# Reading substitutions in a nanobody against MazF

The target was the mRNA interferase MazF from Micromonosporaceae.

Target sequence: MKRGEIWTIGSRTDLRYRVLVLSADSYNERSNASPFCAPIVRQRGVTELPPYAVALTEQDPITGVVVINRMRRLPASIGAERIGMVTGSSMARVTEAMHNLFEL

Starting nanobody, numbered sequentially along the chain: QVQLQESGGGLVQPGGSLRLSCAASGFTFSNYLMSWVRQAPGEGREWVSSISRRGDRTYYADSVKGRFTIARDNVKNTLYLLMDSLKSDDTAVYYCARESPYGPLESWGQGTQVTVSS

Predicted structure:
């Protein structure tokens, strides 16, 4: 798992759970690393999102909403399928949402 | 009402420089991540650069990194794009965009044409 990648988690027979990898590649490359990932949920409505949520666009591998404040550590072995890499524009918005969450 | 007005475009030769400006009004400029996007004829919109609310973090598309510099002046409510070493591939209409770190709320101006040709 690399920073900016979208992965599915869980079995093929269940509703797929999608995550965005947030942690740095230098951290993720450690042998016992559990990457920090944020869930991607389906978007409903277009006028307002929850705090610390970032909407993906049609230029990203999938659409949906990255919910930064629901991030958790996940073992890299739990990833089932790599979907793709988010755009630079989307990753800039995600990065700024993380900075805002932590007052950095 | 959110208003964004781009200016500073024009015709330049390859290797030339331009400085784009975007005057912002109708919102608290310093609360927003700001971006430049561009659109060439017959193509979709391409993200160029973004700058953090305070201006202390900058982000660039690989195609412009090292050649373009984004900046902002939160006192004058103005966003800038300094473009150096321009190439024909940089020919496009450039739009100033207001972004939100919490959602897809985007607003753009009317754009300013940049044409790079010999």
């Amino acid at each position: 798992m690399k920073r900016g990648e979208i992965w599915t988690i869980g079995s093929r027979t269940d509703l797929r759970y999608r995550v965005l990898v947030l942690s740095a590649d230098s951290y993720n490359e450690r042998s016992n690393a559990s990457p920090f990932c944020a869930p991607i949920v389906r978007q409903r409505g277009v006028t307002e999102l929850p705090p610390y949520a970032v909407a993906l666009t049609e230029q990203d591998p999938i659409t949906g909403v990255v919910v930064i404040n629901r991030m958790r550590r996940l073992p890299a072995s739990i990833g089932a399928e790599r979907i793709g890499m988010v755009t630079g524009s989307s990753m800039a918005r995600v990065t700024e949402a993380m900075h805002n969450l932590f007052e950095l | 009402q959110v208003q964004l007005q781009e200016s500073g475009g024009g015709l330049v030769q390859p290797g030339g420089s331009l400085r784009l400006s975007c005057a912002a009004s109708g919102f608290t400029f310093s609360n927003y991540l700001m971006s430049w996007v561009r659109q060439a004829p017959g193509e979709g919109r391409e993200w160029v650069s973004s700058i953090s609310r305070r201006g202390d973090r900058t982000y660039y598309a690989d195609s412009v990194k090292g050649r373009f510099t984004i900046a902002r002046d939160n006192v004058k409510n103005t966003l800038y794009l300094l473009m150096d070493s321009l190439k024909s591939d940089d020919t496009a209409v450039y739009y100033c965009a207001r972004e939100s770190p919490y959602g897809p709320l985007e607003s753009w101006g009317q754009g300013t044409q940049v044409t790079v040709s010999s």

Every structure and outcome here reflects a computed view of the interface, not a laboratory measurement.

## 1. R53G

R53G, in CDR2, was predicted to be harmless, ranking about level with the starting design. The binder's Arg53 had hydrogen-bonded to target Asn100, whereas glycine made no lasting contact, which suggests that the bond contributed little. The starting design remained the current lead.

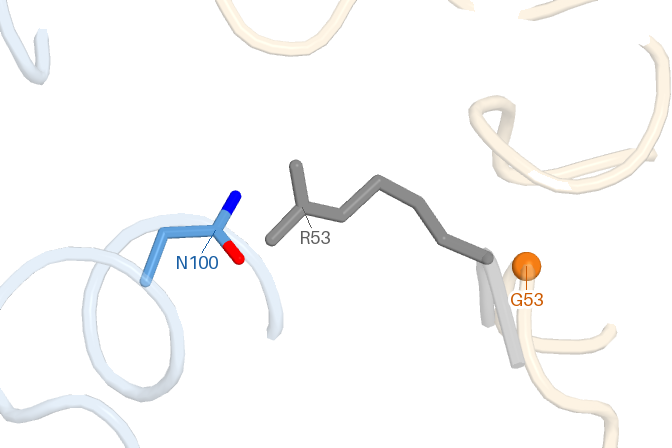
R53G is shown with the old side chain in gray, the new residue in orange and target Asn100 in blue. Here and below, any dashes link polar atoms that lie close in one sampled model; the description keeps to bonds found in a majority of the models.

## 2. G103R+E106S

The CDR3 pair G103R+E106S gave a predicted gain and became the current lead. Binder Gly103 had grazed target Leu49, Ala53, Ala55 and Arg93, but Arg103 held no persistent contact, nor did position 106 before or after. These contacts did not explain the gain, and neither substitution could be credited alone.

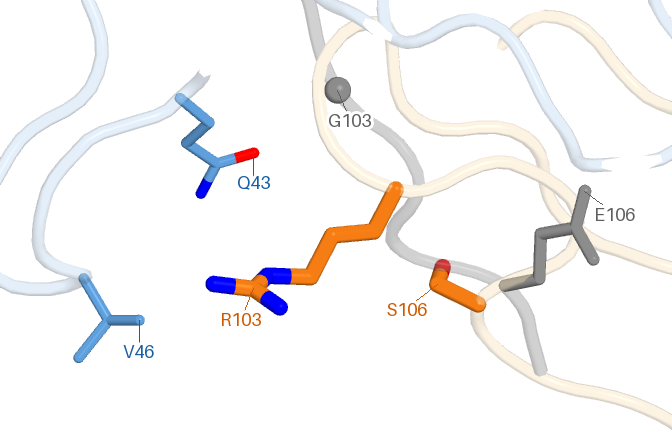
G103R+E106S is shown with target Gln43 and Val46, the old binder laid onto the new pose.

## 3. S100R+P104R

With S100R+P104R in CDR3, the modelled interaction got weaker, and the pair was dropped. Binder Pro104 had rested against target Thr57 and Arg93; Arg104 met Gln43 instead, while position 100 lost its light touch on Arg93.

Binder Tyr102 gained contact with target Pro51, and binder Arg103 formed a salt bridge with target Glu48. However, the backbone hydrogen bond between binder Pro101 and target Ala55 disappeared. The new contacts apparently did not repay the loss of the old ones.

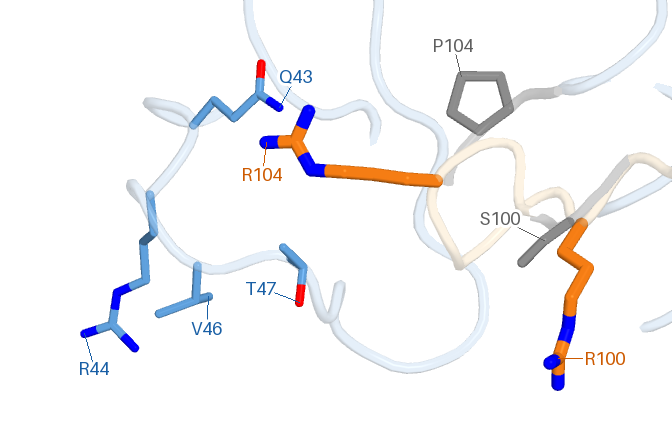
S100R+P104R is shown with target Gln43, Arg44, Val46 and Thr47, the old binder laid onto the new pose.

## 4. N31K

N31K, in CDR1, left the ranking essentially unchanged and was not kept. Neither asparagine nor lysine engaged the target consistently, so the added positive charge presumably had no partner.

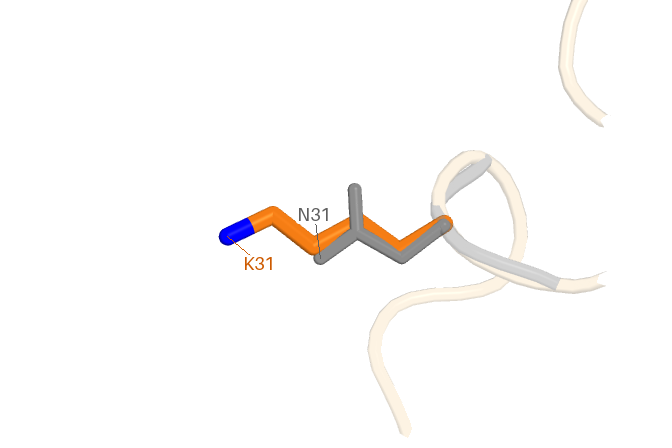
N31K is shown with no target residue near enough to draw.

## 5. R57D+R103Y

Combining CDR2 and CDR3 substitutions in R57D+R103Y brought a large predicted loss, and the current lead stood. Binder Arg57 had formed a salt bridge with target Glu96 and lain against His99, while Arg103 had lacked a regular partner. The variant could not be placed reliably on the target. Aspartate might repel Glu96, but its effect could not be separated from that of R103Y.

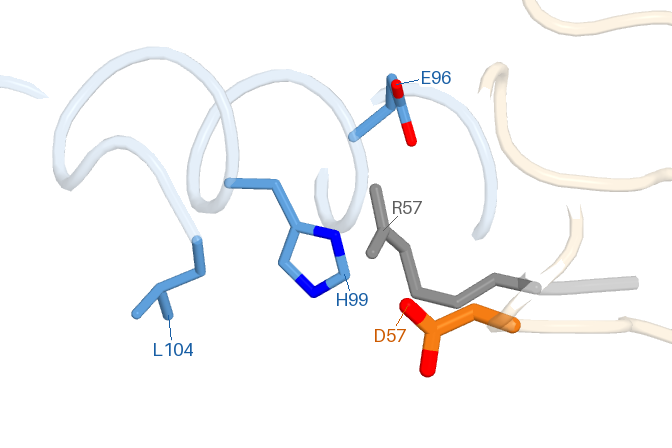
R57D is shown with target Glu96, His99 and Leu104.

## 6. Y59F+P104V

Y59F+P104V, in CDR2 and CDR3, ranked far lower and was discarded. Binder Tyr59 had lain across the target's helical Ala92, Thr95 and Glu96, hydrogen-bonding to the last, and Pro104 had met target Thr57 and Arg93. The variant's position was too uncertain to read new contacts. Phenylalanine lacks tyrosine's hydroxyl and valine lacks proline's backbone constraint, so either could have mattered.

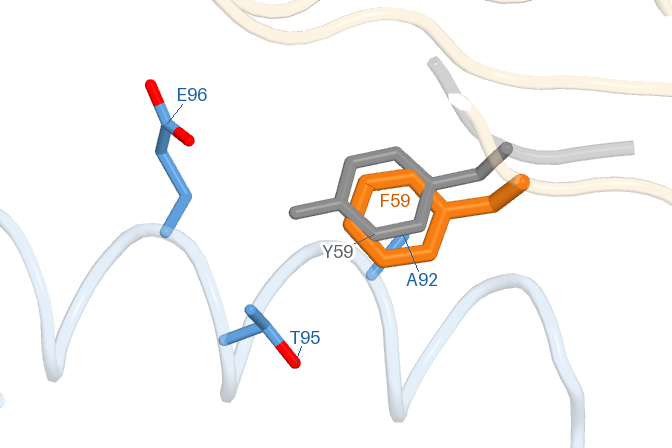
Y59F is shown beside target Ala92, Thr95 and Glu96.

## 7. R53Y+P104Q

The variant R53Y+P104Q was predicted to bind much more weakly and was set aside. In CDR2, Tyr53 preserved arginine's hydrogen bond to target Asn100. In CDR3, Gln104 only skimmed target Thr57, where proline had fitted against both Thr57 and Arg93. That made P104Q the likelier cause, although the pair did not isolate it.

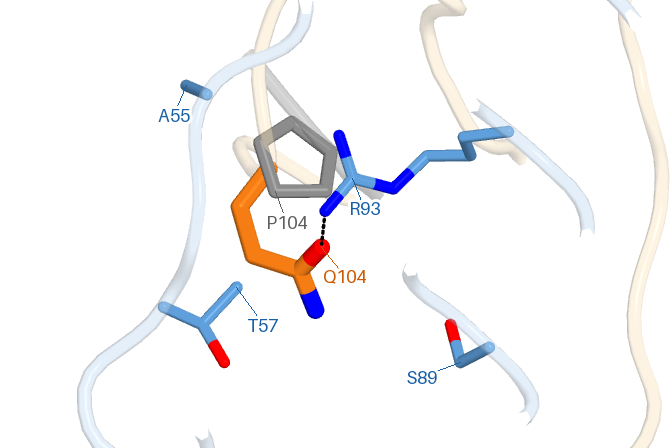
P104Q is shown with target Ala55, Thr57, Ser89 and Arg93.

## 8. Y102L

Y102L, in CDR3, was predicted to be harmless, but offered no clear gain, so tyrosine stayed. Binder Tyr102 had leaned on target Leu49, whereas leucine contacted Ala53 and Val65. In this background, one hydrophobic contact seemed able to stand in for another.

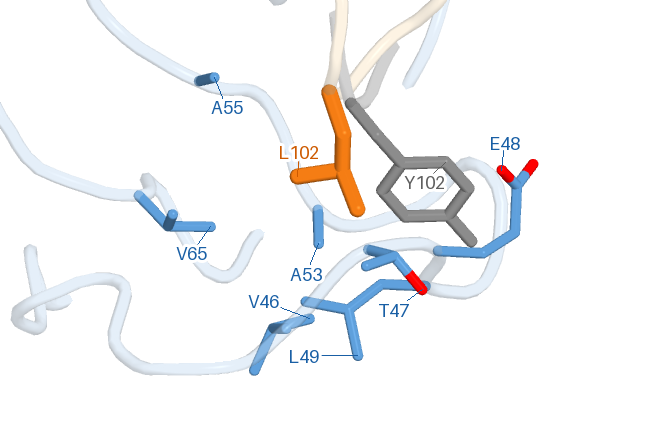
Y102L is shown among target residues including Leu49, Ala53 and Val65.

## 9. L105A

With L105A in CDR3, the modelled interaction got much stronger, and this variant became the current lead. Neither leucine nor alanine maintained contact with the target; the differences appeared nearby.

Binder Pro101 gave up its backbone hydrogen bond with target Ala55 and settled against Glu96 and Ala97. Binder Tyr102 moved from target Leu49 to Tyr52. The smaller side chain plausibly allowed CDR3 to sit differently, illustrating how a residue can shape an interface without touching the target.

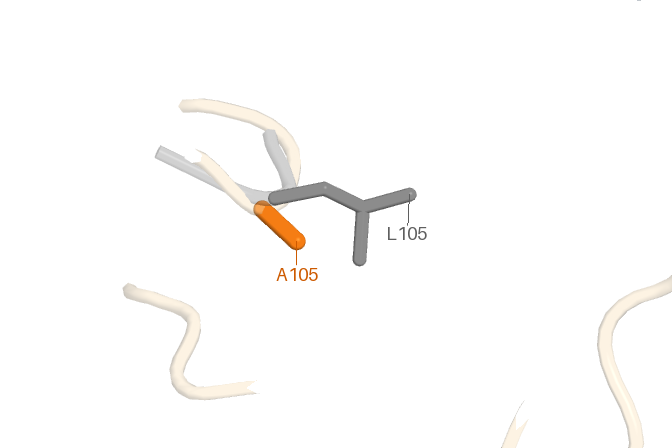
L105A is shown with no target residue close enough to include.

## 10. Y59R

Y59R, in CDR2, was predicted to be very harmful and was not adopted. Arginine touched target Met91 and Ala92, but lost tyrosine's contacts with Thr95 and Glu96, including the hydrogen bond. Although Glu96 is acidic, no salt bridge appeared. This helical surface seemed to prefer a flat ring with a polar tip to a flexible, charged chain.

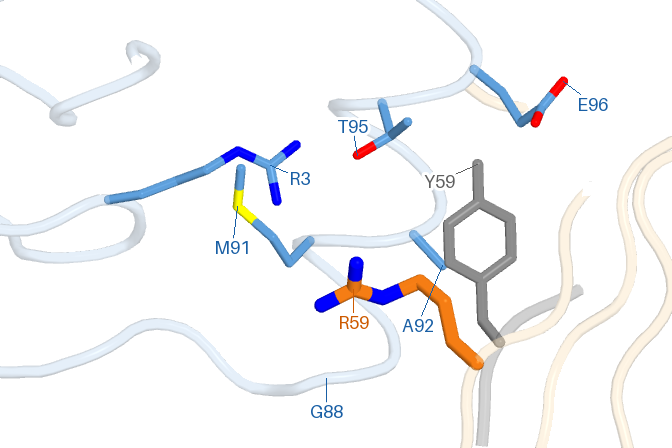
Y59R is shown with target residues including Met91, Ala92, Thr95 and Glu96.

## 11. S100W+Y102F

S100W+Y102F, both in CDR3, ranked far lower than the current lead, which was retained. Binder Trp100, like serine, only brushed target Arg93. Phe102 kept tyrosine's contacts with target Tyr52, Ala53 and Ala97 and its backbone bond with Ala55, but lost the hydrogen bond to Asn100.

Binder Pro101 also left target Glu96 and Ala97, although binder Glu99 gained a salt bridge with Arg93. The missing hydroxyl, tryptophan's bulk or both may have unsettled the loop.

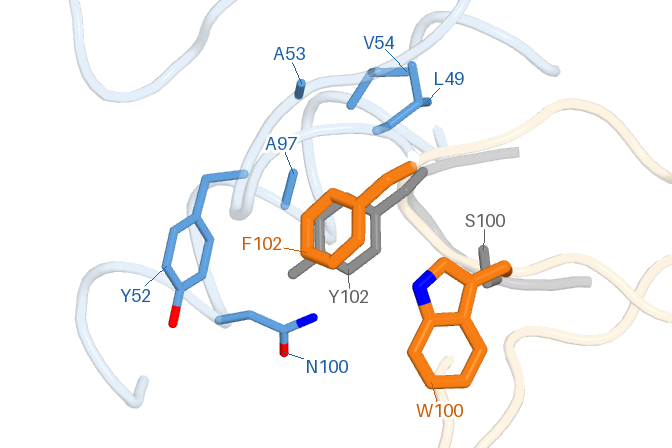
S100W+Y102F is shown with target residues including Tyr52, Ala53, Ala97 and Asn100.

## 12. P104D

P104D, in CDR3, produced a large predicted loss, so proline stayed. Aspartate gave up the contacts with target Thr57 and Arg93 and found no stable replacement. Binder Pro101 also lost target Glu96 and Ala97, and binder Tyr102 lost target Tyr52. This single substitution suggested that proline supported the surrounding loop, consistent with the earlier pairs that removed it.

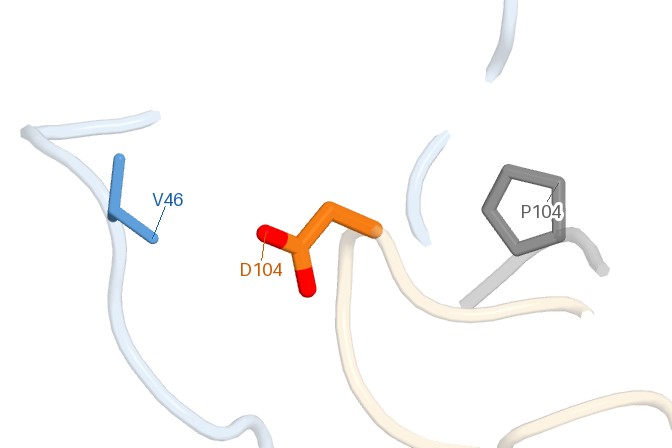
P104D is shown with target Val46, the old binder laid onto the new pose.

## 13. S50Y

The CDR2 variant S50Y was predicted to bind more weakly and was dropped. Binder Ser50 had made only glancing contact with target Ala92. Tyrosine pressed against target Ser89, Ala92 and Arg93, and binder Pro101 gained packing against Arg93. The added contacts did not explain the loss, though a large ring may have crowded this site.

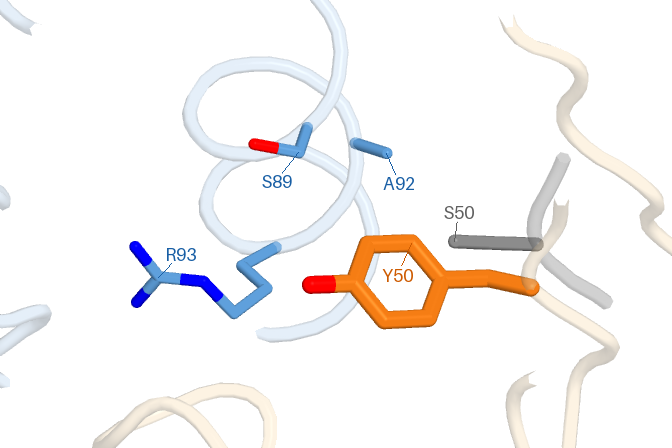
S50Y is shown beside target Ser89, Ala92 and Arg93.

## 14. P101R

P101R, in CDR3, was predicted to be harmful and was not carried forward. Binder Pro101 had hydrogen-bonded through its backbone to target Arg93 and nestled against Glu96 and Ala97. Arginine merely grazed target Asn100. A compact, rigid ring probably suited this helical surface better than a long side chain.

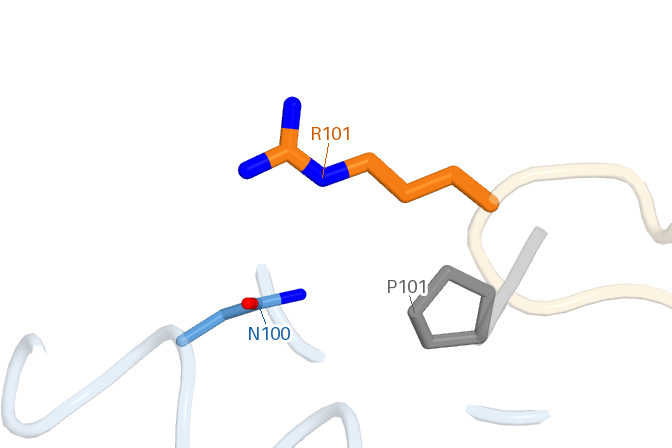
P101R is shown with target Asn100, the old binder laid onto the new pose.

## 15. Y102I

Y102I, in CDR3, ranked lower, leaving the current lead in place. Isoleucine kept the backbone hydrogen bond with target Ala55, but exchanged Tyr52, Ala53 and Ala97 for Leu49 and lost the bond to Asn100. Leucine had been tolerated here before L105A, so tyrosine may have become more valuable once the loop shifted, or isoleucine's branching may have fitted less well.

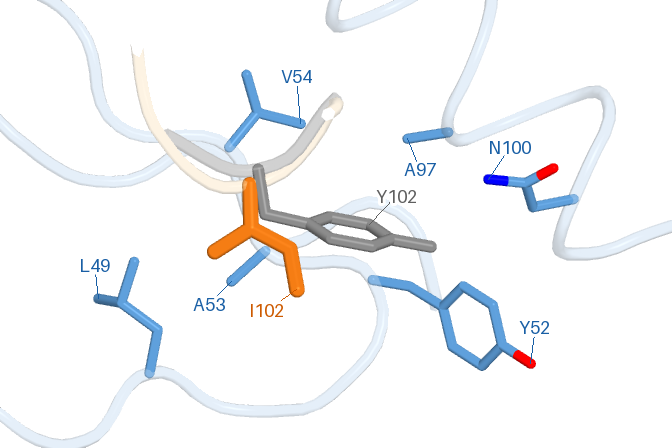
Y102I is shown with target residues including Leu49, Tyr52, Ala53, Ala97 and Asn100.

## 16. S52H+P104Q

With S52H+P104Q, in CDR2 and CDR3, the modelled interaction got much weaker, and neither substitution was kept. Binder Ser52 had lightly touched target Glu96, and Pro104 had sat against target Thr57 and Arg93. No dependable arrangement emerged for the variant. The loss matched other replacements of Pro104, but the larger histidine could also have contributed.

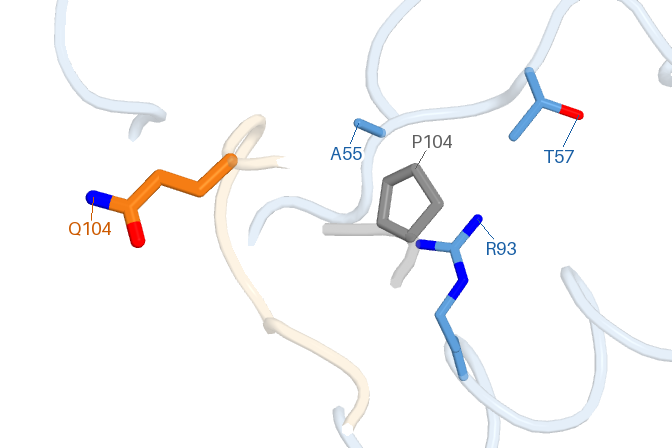
P104Q is shown with target Ala55, Thr57 and Arg93, the variant laid onto the earlier design's pose.

## The final design and what this target favors

The best design was variant 9, carrying G103R+L105A+E106S. It ranked far higher than the starting nanobody, and its interface was predicted with confidence.

Final sequence: QVQLQESGGGLVQPGGSLRLSCAASGFTFSNYLMSWVRQAPGEGREWVSSISRRGDRTYYADSVKGRFTIARDNVKNTLYLLMDSLKSDDTAVYYCARESPYRPASSWGQGTQVTVSS

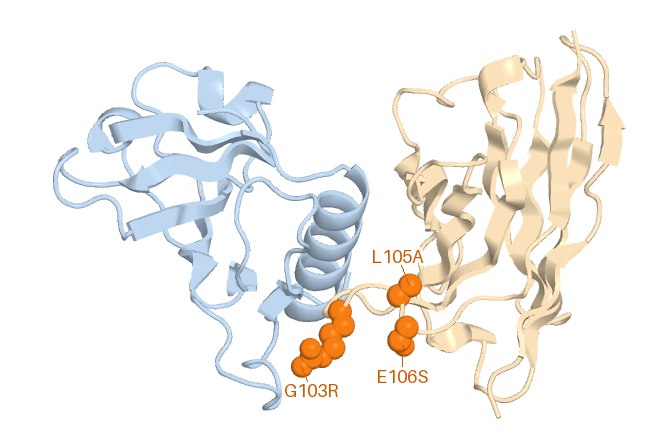
The final complex is shown with the target in pale blue, the binder in pale orange and side chains that differ from the start as orange spheres.

Along the target's helical surface, the predictions favored keeping aromatic packing and polar partners for Glu96. Binder Tyr59 supplied both, while binder Arg57 formed a salt bridge with Glu96 and a hydrogen bond to His99. Binder Trp47 covered target Gly88 and Ser89, Leu33 met target Glu96, and Arg54 bonded to the backbone of target Leu104, though these binder positions were never varied.

In CDR3, the predictions favored rigid prolines at 101 and 104, both contacting target Arg93. Between them, tyrosine at 102 reached from target Tyr52, Ala53 and Ala55 to Ala97 and Asn100. Small alanine was preferred to leucine at 105. Binder Arg103, which ended up against target Leu49, and Ser106 were supported only as a pair.

The predictions argued against replacing either proline, adding a bulky ring at binder position 50, or placing arginine at 59 or isoleucine at 102. Reversing the charge at 57 was also suspect, though tested only in a pair. Overall, they favored a well-seated CDR3 over larger side chains that merely added contacts.